A glutamate on a short helix, met by loops from both antibody chains, is the most distinctive residue of this site on the target, the thiamine biosynthesis protein ThiS from Bacteroidales. The binder is an antibody Fv. All structures and binding outcomes described here are computed, and none comes from a laboratory measurement.

Target sequence: MKVKLNDKSYEIAEGITLGKFIGELGIQLQGVAVAMDYEVIPKSQWDATILKDGMELMMIHAVSGG

Starting design: VH: QVQLQESGPGLVKPSETLSLTCTVSGGSISDDDNYLGWIRQPPGKGLEWIGSIFDLELTSYNPSLKSRVTISVDTSKNQFSLKMNSMTAADTAVYYCARRDPRDDDDEDVIVPGAFSYWGQGTLVTVSS VL: QSALTQPPSVSGAPGQRVAISCTGSSANIGGGLYVHWYQQLPRTAPKLLIYGNTSRPSGVPDRFSGSQSGTSASLVITGLQPEDEADYFCQSRDDSLSAMVFGTGTKVTVL

A model of the two together, with the target as the first chain:
Amino acid sequence: MKVKLNDKSYEIAEGITLGKFIGELGIQLQGVAVAMDYEVIPKSQWDATILKDGMELMMIHAVSGG
Amino acid sequence: QVQLQESGPGLVKPSETLSLTCTVSGGSISDDDNYLGWIRQPPGKGLEWIGSIFDLELTSYNPSLKSRVTISVDTSKNQFSLKMNSMTAADTAVYYCARRDPRDDDDEDVIVPGAFSYWGQGTLVTVSS
Amino acid sequence: QSALTQPPSVSGAPGQRVAISCTGSSANIGGGLYVHWYQQLPRTAPKLLIYGNTSRPSGVPDRFSGSQSGTSASLVITGLQPEDEADYFCQSRDDSLSAMVFGTGTKVTVL
Repeated sequence: MKVKLNDKSYEIAEGITLGKFIGELGIQLQGVAVAMDYEVIPKSQWDATILKDGMELMMIHAVSGG
Repeated sequence: QVQLQESGPGLVKPSETLSLTCTVSGGSISDDDNYLGWIRQPPGKGLEWIGSIFDLELTSYNPSLKSRVTISVDTSKNQFSLKMNSMTAADTAVYYCARRDPRDDDDEDVIVPGAFSYWGQGTLVTVSS
Repeated sequence: QSALTQPPSVSGAPGQRVAISCTGSSANIGGGLYVHWYQQLPRTAPKLLIYGNTSRPSGVPDRFSGSQSGTSASLVITGLQPEDEADYFCQSRDDSLSAMVFGTGTKVTVL
């Protein structure tokens, strides 16, 4: 299935979680926020958030207090 | 055609720091969504992922090595580098740099996470006592 | 000790079919994570052979095919040729190790 992250298309396994997708990108999770439809998905929900074909995600370096 | 080449010393003394550089030609490392990595292979053995850098800033390291590994990028020279501290005889290996590139599918580039499309030729690093 | 286990060697005569297994766990292949395959000719760097479980890069012959089922993956070579004599490695992410992992490697010998 395909999802977008920051307007780039990724081919990923069906039913993969957000947490697994970010992990496969090789990204450290600290200081990273992910949003869908302009709403941040809390990191506590990443392992329970199942990605669907055509989802559009935004990743931001969220360094609060910086 | 994108090509990668490792450079650095072939011999390192125990406890010293390894420093390797990968020079990329035929393409820019500043392209979006670049995934640049280092992999090693001890003589006669399998491949071990050392670490990678996503989008020139987001690093990830093999947990067994992360305390002594740093990956960095110099976009002005189209290079990325590996620094590994506290070398031992167990670190003797061929060291490869590698790169993932976007792949065309249908109409647009589609990225497949985790695969390495381009590899350098490798450089043997021997840690001698 | 490896998270992805492959047979040490397989062999076949020219024109035959060989299969290479990559046995993983729920922490990697069984968790829905992609499997990639690399061919390593003697004294050369690995070359990407199969990506995303089943896809072939441009220039890889269609006699190479990949598949995934459960916690395992397989690379099949049909119509075996002398130039296929090489080492083959699978690769996936392992969530319990938080690392990309390569299989133990398989030497293919053409008789």

Binder residues are marked HC (heavy chain) or LC (light chain) and numbered sequentially along each chain; unmarked residues belong to the target. Each design is compared with the parent, the best sequence so far.

## Design 1: HC L58I, LC D95S

Together, HC L58I and LC D95S are predicted to diminish binding. In the parent, HC L58 in CDR-H2 rests against target I27, M59 and H61, while LC D95 in CDR-L3 forms a salt bridge with K20. Serine cannot supply that charge, and isoleucine branches closer to the backbone than leucine. The variant has no reliable pose, and either change could be responsible.

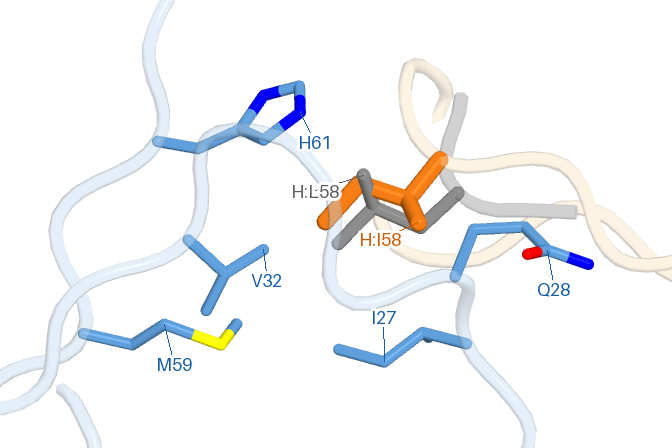
HC L58I near target I27, Q28, V32, M59 and H61, with the old side chain gray, the new one orange and target residues blue. Each close-up shows one of several predicted models, with close polar atoms joined by dashes; some don't hold up in repeat predictions, and the text doesn't count them.

## Design 2: HC D32A, HC I111V

HC D32A with HC I111V leaves predicted binding about the same, and the parent stays. HC position 32 in CDR-H1 only grazes target K8 with either side chain. In CDR-H3, valine keeps the isoleucine's packing on Y10 and its main-chain hydrogen bonds to S9 and E11. That strand-like pairing uses backbone atoms, which probably explains why a smaller side chain is tolerated.

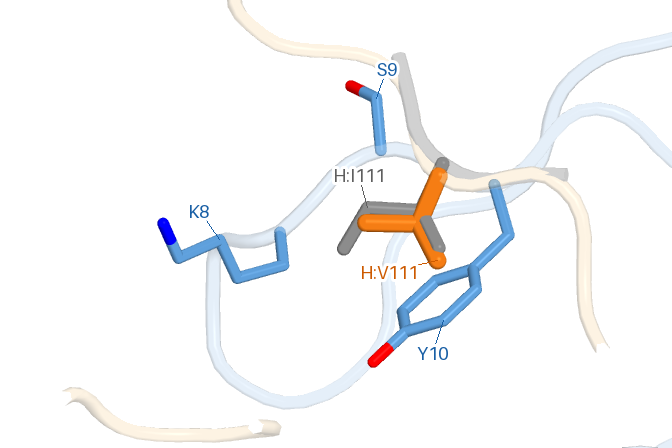
HC I111V beside target K8, S9 and Y10.

## Design 3: HC L58A, HC D109E

Predicted binding is essentially unchanged by HC L58A and HC D109E, so neither is kept. Alanine gives up the leucine's packing and merely brushes G26, I27 and Q28, while HC position 109 remains at the fringe of S9. HC E57 loses its hold on H61, but HC R103 gains a salt bridge with E11. The leucine may be dispensable, or the new charge pair may offset its loss.

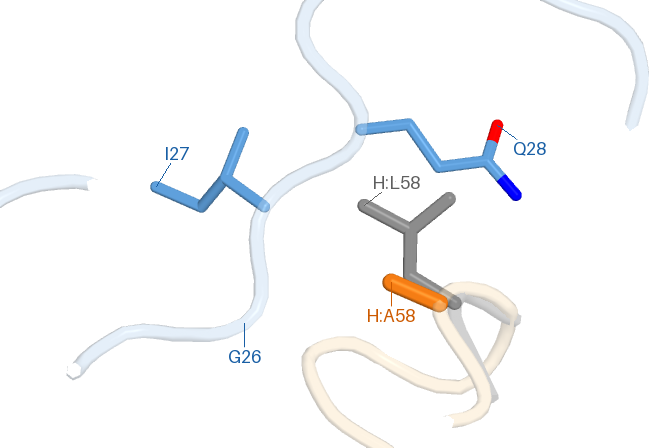
HC L58A near target G26, I27 and Q28, with the old binder laid onto the new pose.

## Design 4: HC F54V, LC L33K

The pairing of HC F54V and LC L33K is predicted to diminish binding. The parent's HC F54 covers the hydrophobic I27 and M59, and LC L33 in CDR-L1 lies against K20 and E24, the helix glutamate. Valine has less reach than the ring, and lysine brings a positive charge toward K20 as well as E24. With no dependable pose, both explanations remain conjecture.

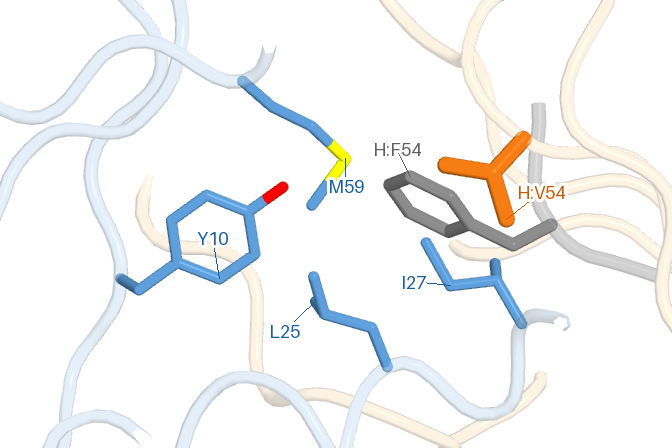
HC F54V with target Y10, L25, I27 and M59.

## Design 5: HC D33Y, HC G114P, LC D95E

Combining HC D33Y, HC G114P and LC D95E is predicted to diminish binding. Tyrosine removes an acid that sits against K8, proline stiffens CDR-H3 where glycine skims E24, and glutamate lengthens the partner of K20 while preserving its charge. The complex cannot be modelled with confidence, and the three effects cannot be separated.

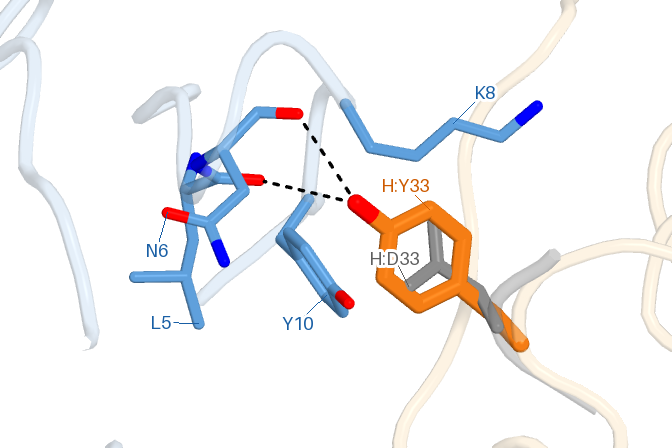
HC D33Y near target L5, N6, K8 and Y10.

## Design 6: HC D33Y, HC P113D, LC Y34V

A design carrying HC D33Y, HC P113D and LC Y34V is predicted to diminish binding. In the parent, HC P113 nestles among Y10, I12, E24 and L25. LC Y34 lies along E11, I12 and A13, hydrogen bonds to the I12 backbone, and binds E24 through its own main chain. No convincing pose emerges. An aspartate in a largely nonpolar niche beside E24 is a plausible cause, though the other substitutions may contribute.

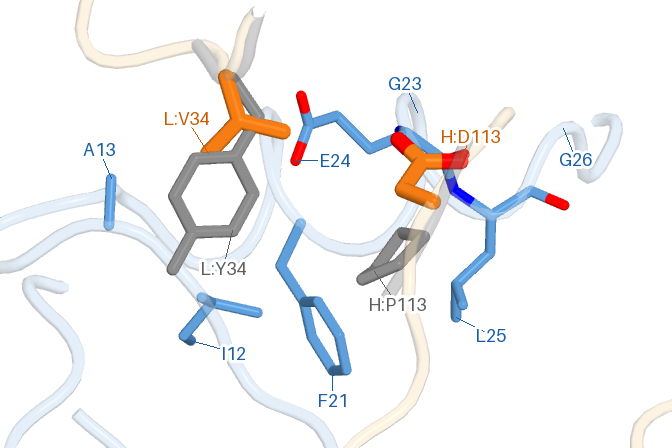
HC P113D and LC Y34V near target I12, A13, F21, G23, E24, L25 and G26, with the variant laid onto the earlier design's pose.

## Design 7: LC Y34L

On its own, LC Y34L makes little difference to predicted binding and is not adopted. Leucine loses the hydrogen bond to I12 and packs against A13 and E24. The main-chain bond to E24 survives, suggesting that backbone placement matters more here than the tyrosine hydroxyl.

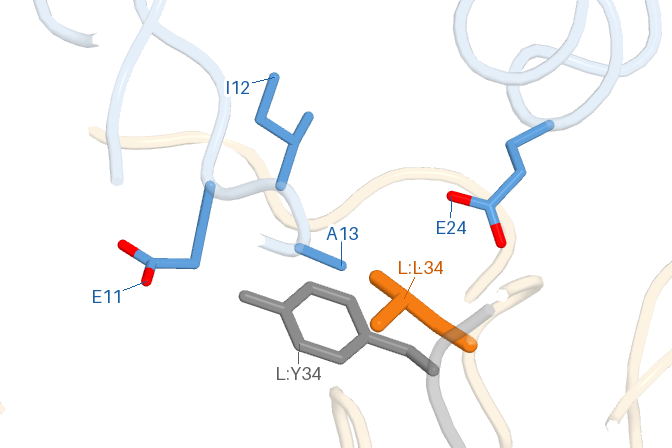
LC Y34L beside target E11, I12, A13 and E24.

## Design 8: LC R93D

The single substitution LC R93D is predicted to diminish binding. The CDR-L3 arginine lies across G23 and E24 and donates a hydrogen bond to the G23 backbone. Aspartate is too short to cover the same surface and would likely be repelled by E24, although there is no trustworthy pose to confirm this.

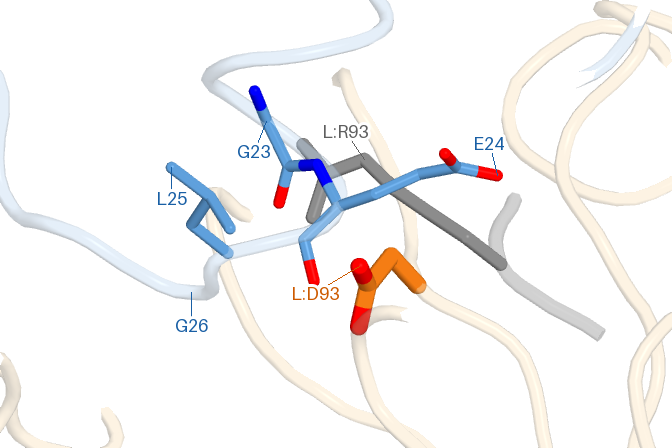
LC R93D near target G23, E24, L25 and G26.

## Design 9: HC F54S, HC L58V, LC D95Q

HC F54S, HC L58V and LC D95Q are jointly predicted to diminish binding. The first two shrink the hydrophobic cover over I27 and M59, and the third neutralizes the partner of K20. The pose is too uncertain to interpret, but the result echoes design 4, which also removes the HC F54 ring, and design 1, which also removes the LC D95 charge.

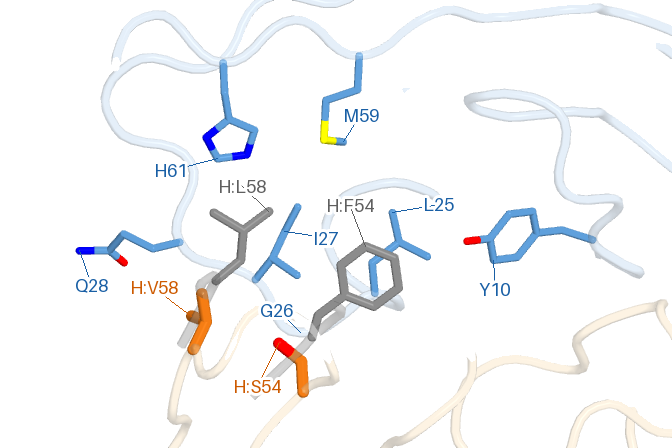
HC L58V and HC F54S with target Y10, L25, G26, I27, Q28, M59 and H61.

## Design 10: LC R93L

LC R93L is predicted to boost binding greatly, and this design becomes the parent. Leucine forgoes the hydrogen bond to G23 but still packs on G23 and E24, while LC Y34 gains a hydrogen bond to the E11 backbone. Glycine leaves the helix surface exposed, and a nonpolar side chain may cover it without the cost of stripping water from a charge. The gain comes despite HC D104 approaching E11 and LC D95 approaching D47, both like-charge pairs.

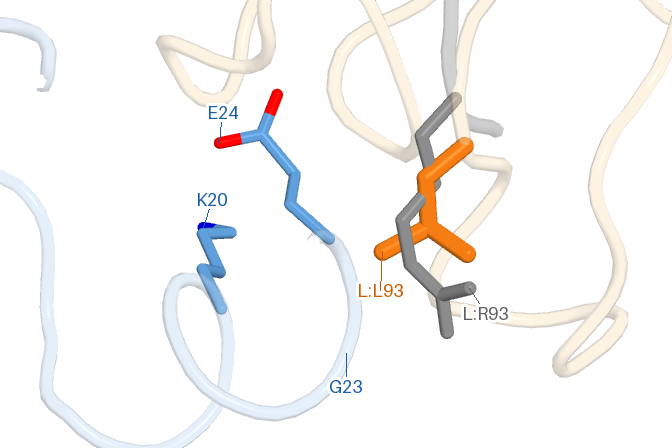
LC R93L against target K20, G23 and E24.

## Design 11: HC S60D, HC D109T, LC Y34R

With HC S60D, HC D109T and LC Y34R, the design is predicted to diminish binding. Aspartate adds contact with G26 to the serine's contact with Q28, and threonine stays peripheral to S9. Arginine forms a salt bridge with E24 but loses the tyrosine's packing on E11 and hydrogen bond to A13. HC P113 also parts from I12. The new charge pair apparently fails to compensate, though no substitution can be singled out.

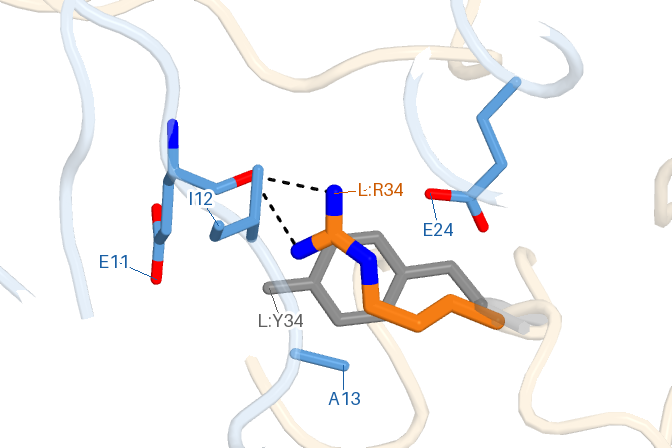
LC Y34R near target E11, I12, A13 and E24.

## Design 12: LC L33F, LC Y34L

The adjacent substitutions LC L33F and LC Y34L are predicted to diminish binding sharply. One enlarges the side chain lying on K20 and E24, and the other removes the hydroxyl that reaches the backbone of E11 and A13. No credible pose is available to show which matters.

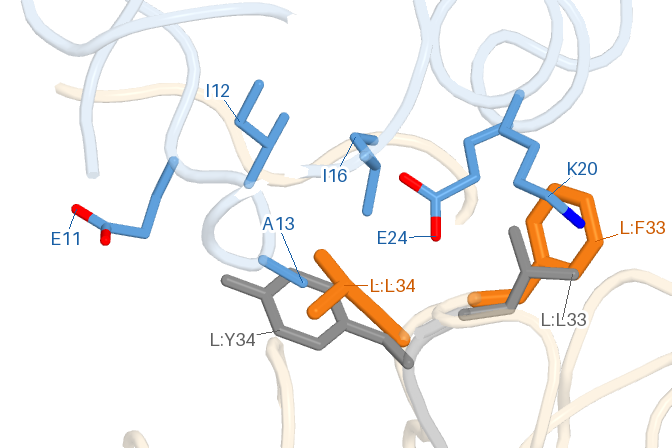
LC Y34L and LC L33F with target E11, I12, A13, I16, K20 and E24.

## Design 13: LC L33F

Alone, LC L33F is also predicted to diminish binding sharply, so it could account for the result of design 12. Phenylalanine contacts K20 and E24 just as leucine does. LC Y34 loses its hydrogen bond to E11, and HC I111 replaces HC D32 against K8. These modest shifts do not explain so large a drop.

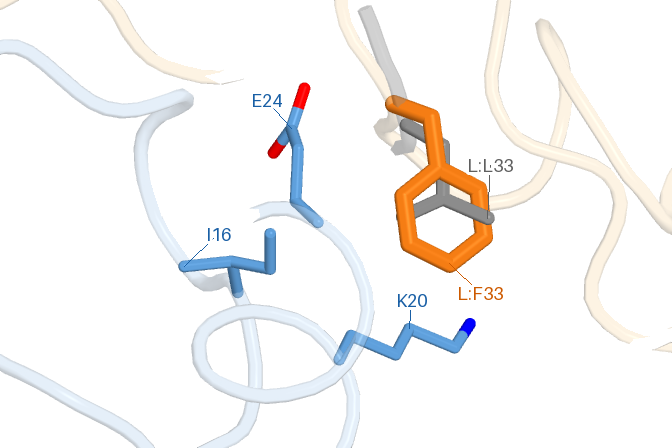
LC L33F beside target I16, K20 and E24.

## Design 14: LC L33F, LC L93Y

LC L33F accompanied by LC L93Y is predicted to boost binding, and both pass into the new parent. Tyrosine takes over the packing on G23 and E24, the phenylalanine now reaches I16 as well, and HC D107 gains a salt bridge with K2. Only the tyrosine distinguishes this design from design 13, so it is what reverses the outcome, perhaps by reseating the light chain on the helix. Its effect without LC F33 is untested.

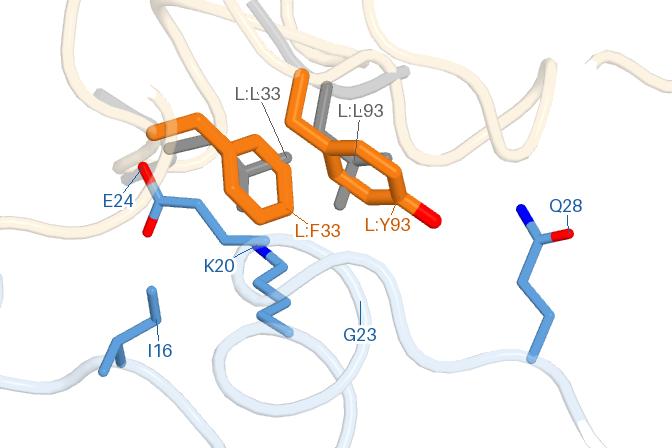
LC L33F and LC L93Y with target I16, K20, G23, E24 and Q28.

## Design 15: HC R103F, LC Y34L, LC D95E

The combination of HC R103F, LC Y34L and LC D95E is predicted to boost binding, and all three are kept. LC D95 has only slight contact with K20 in this parent, and the longer glutamate restores the salt bridge. Leucine loses E11 but retains the packing on I12 and the main-chain bond to E24. HC position 103 has no persistent target contact before or after, though nearby HC D105 gains a salt bridge with K2 and HC E108 a hydrogen bond to S9. Credit cannot be assigned, particularly since both light-chain substitutions also appear in unfavorable combinations.

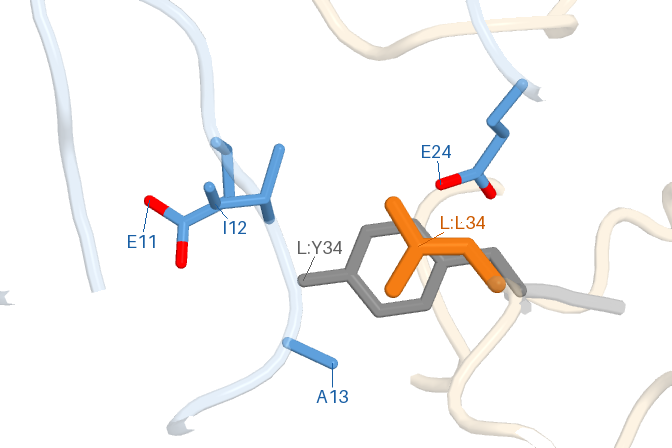
LC Y34L near target E11, I12, A13 and E24.

## What the target favors

Design 15 is the best overall, with a confidently modelled interface and far stronger predicted binding than the starting design. Relative to the start, it carries HC R103F and LC L33F, Y34L, R93Y and D95E.

Final design: VH: QVQLQESGPGLVKPSETLSLTCTVSGGSISDDDNYLGWIRQPPGKGLEWIGSIFDLELTSYNPSLKSRVTISVDTSKNQFSLKMNSMTAADTAVYYCARRDPFDDDDEDVIVPGAFSYWGQGTLVTVSS VL: QSALTQPPSVSGAPGQRVAISCTGSSANIGGGFLVHWYQQLPRTAPKLLIYGNTSRPSGVPDRFSGSQSGTSASLVITGLQPEDEADYFCQSYDESLSAMVFGTGTKVTVL

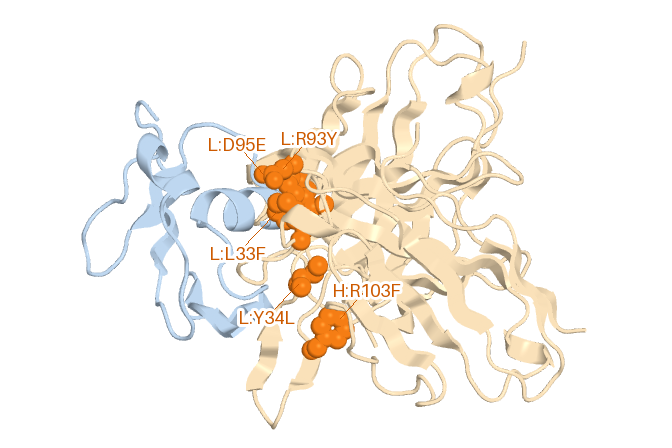
The whole final complex, with the target pale blue, the binder pale orange and side chains that differ from the start as orange spheres.

On the target helix, the predictions favor an uncharged, bulky side chain at LC position 93, covering G23 and E24. LC position 33 suits leucine, or phenylalanine when LC Y93 is present. LC position 34 accepts tyrosine or leucine, with its main chain bonded to E24, and an acid at LC position 95 complements K20.

Along the target strand, the favored designs pair the backbone of HC position 111, isoleucine or valine, with S9 and E11, place HC V110 and HC P113 against Y10, and offer CDR-H3 acids to K2. They also retain the HC F54 ring over I27 and M59, whereas HC position 58 appears more forgiving.

The predictions argue most directly against aspartate at LC position 93 and against LC F33 paired with LC L93. Shrinking HC F54, neutralizing LC position 95, replacing HC D33 with tyrosine, and placing a charge at HC position 113 or LC positions 33 and 34 also look unfavorable, although that evidence comes only from combined substitutions.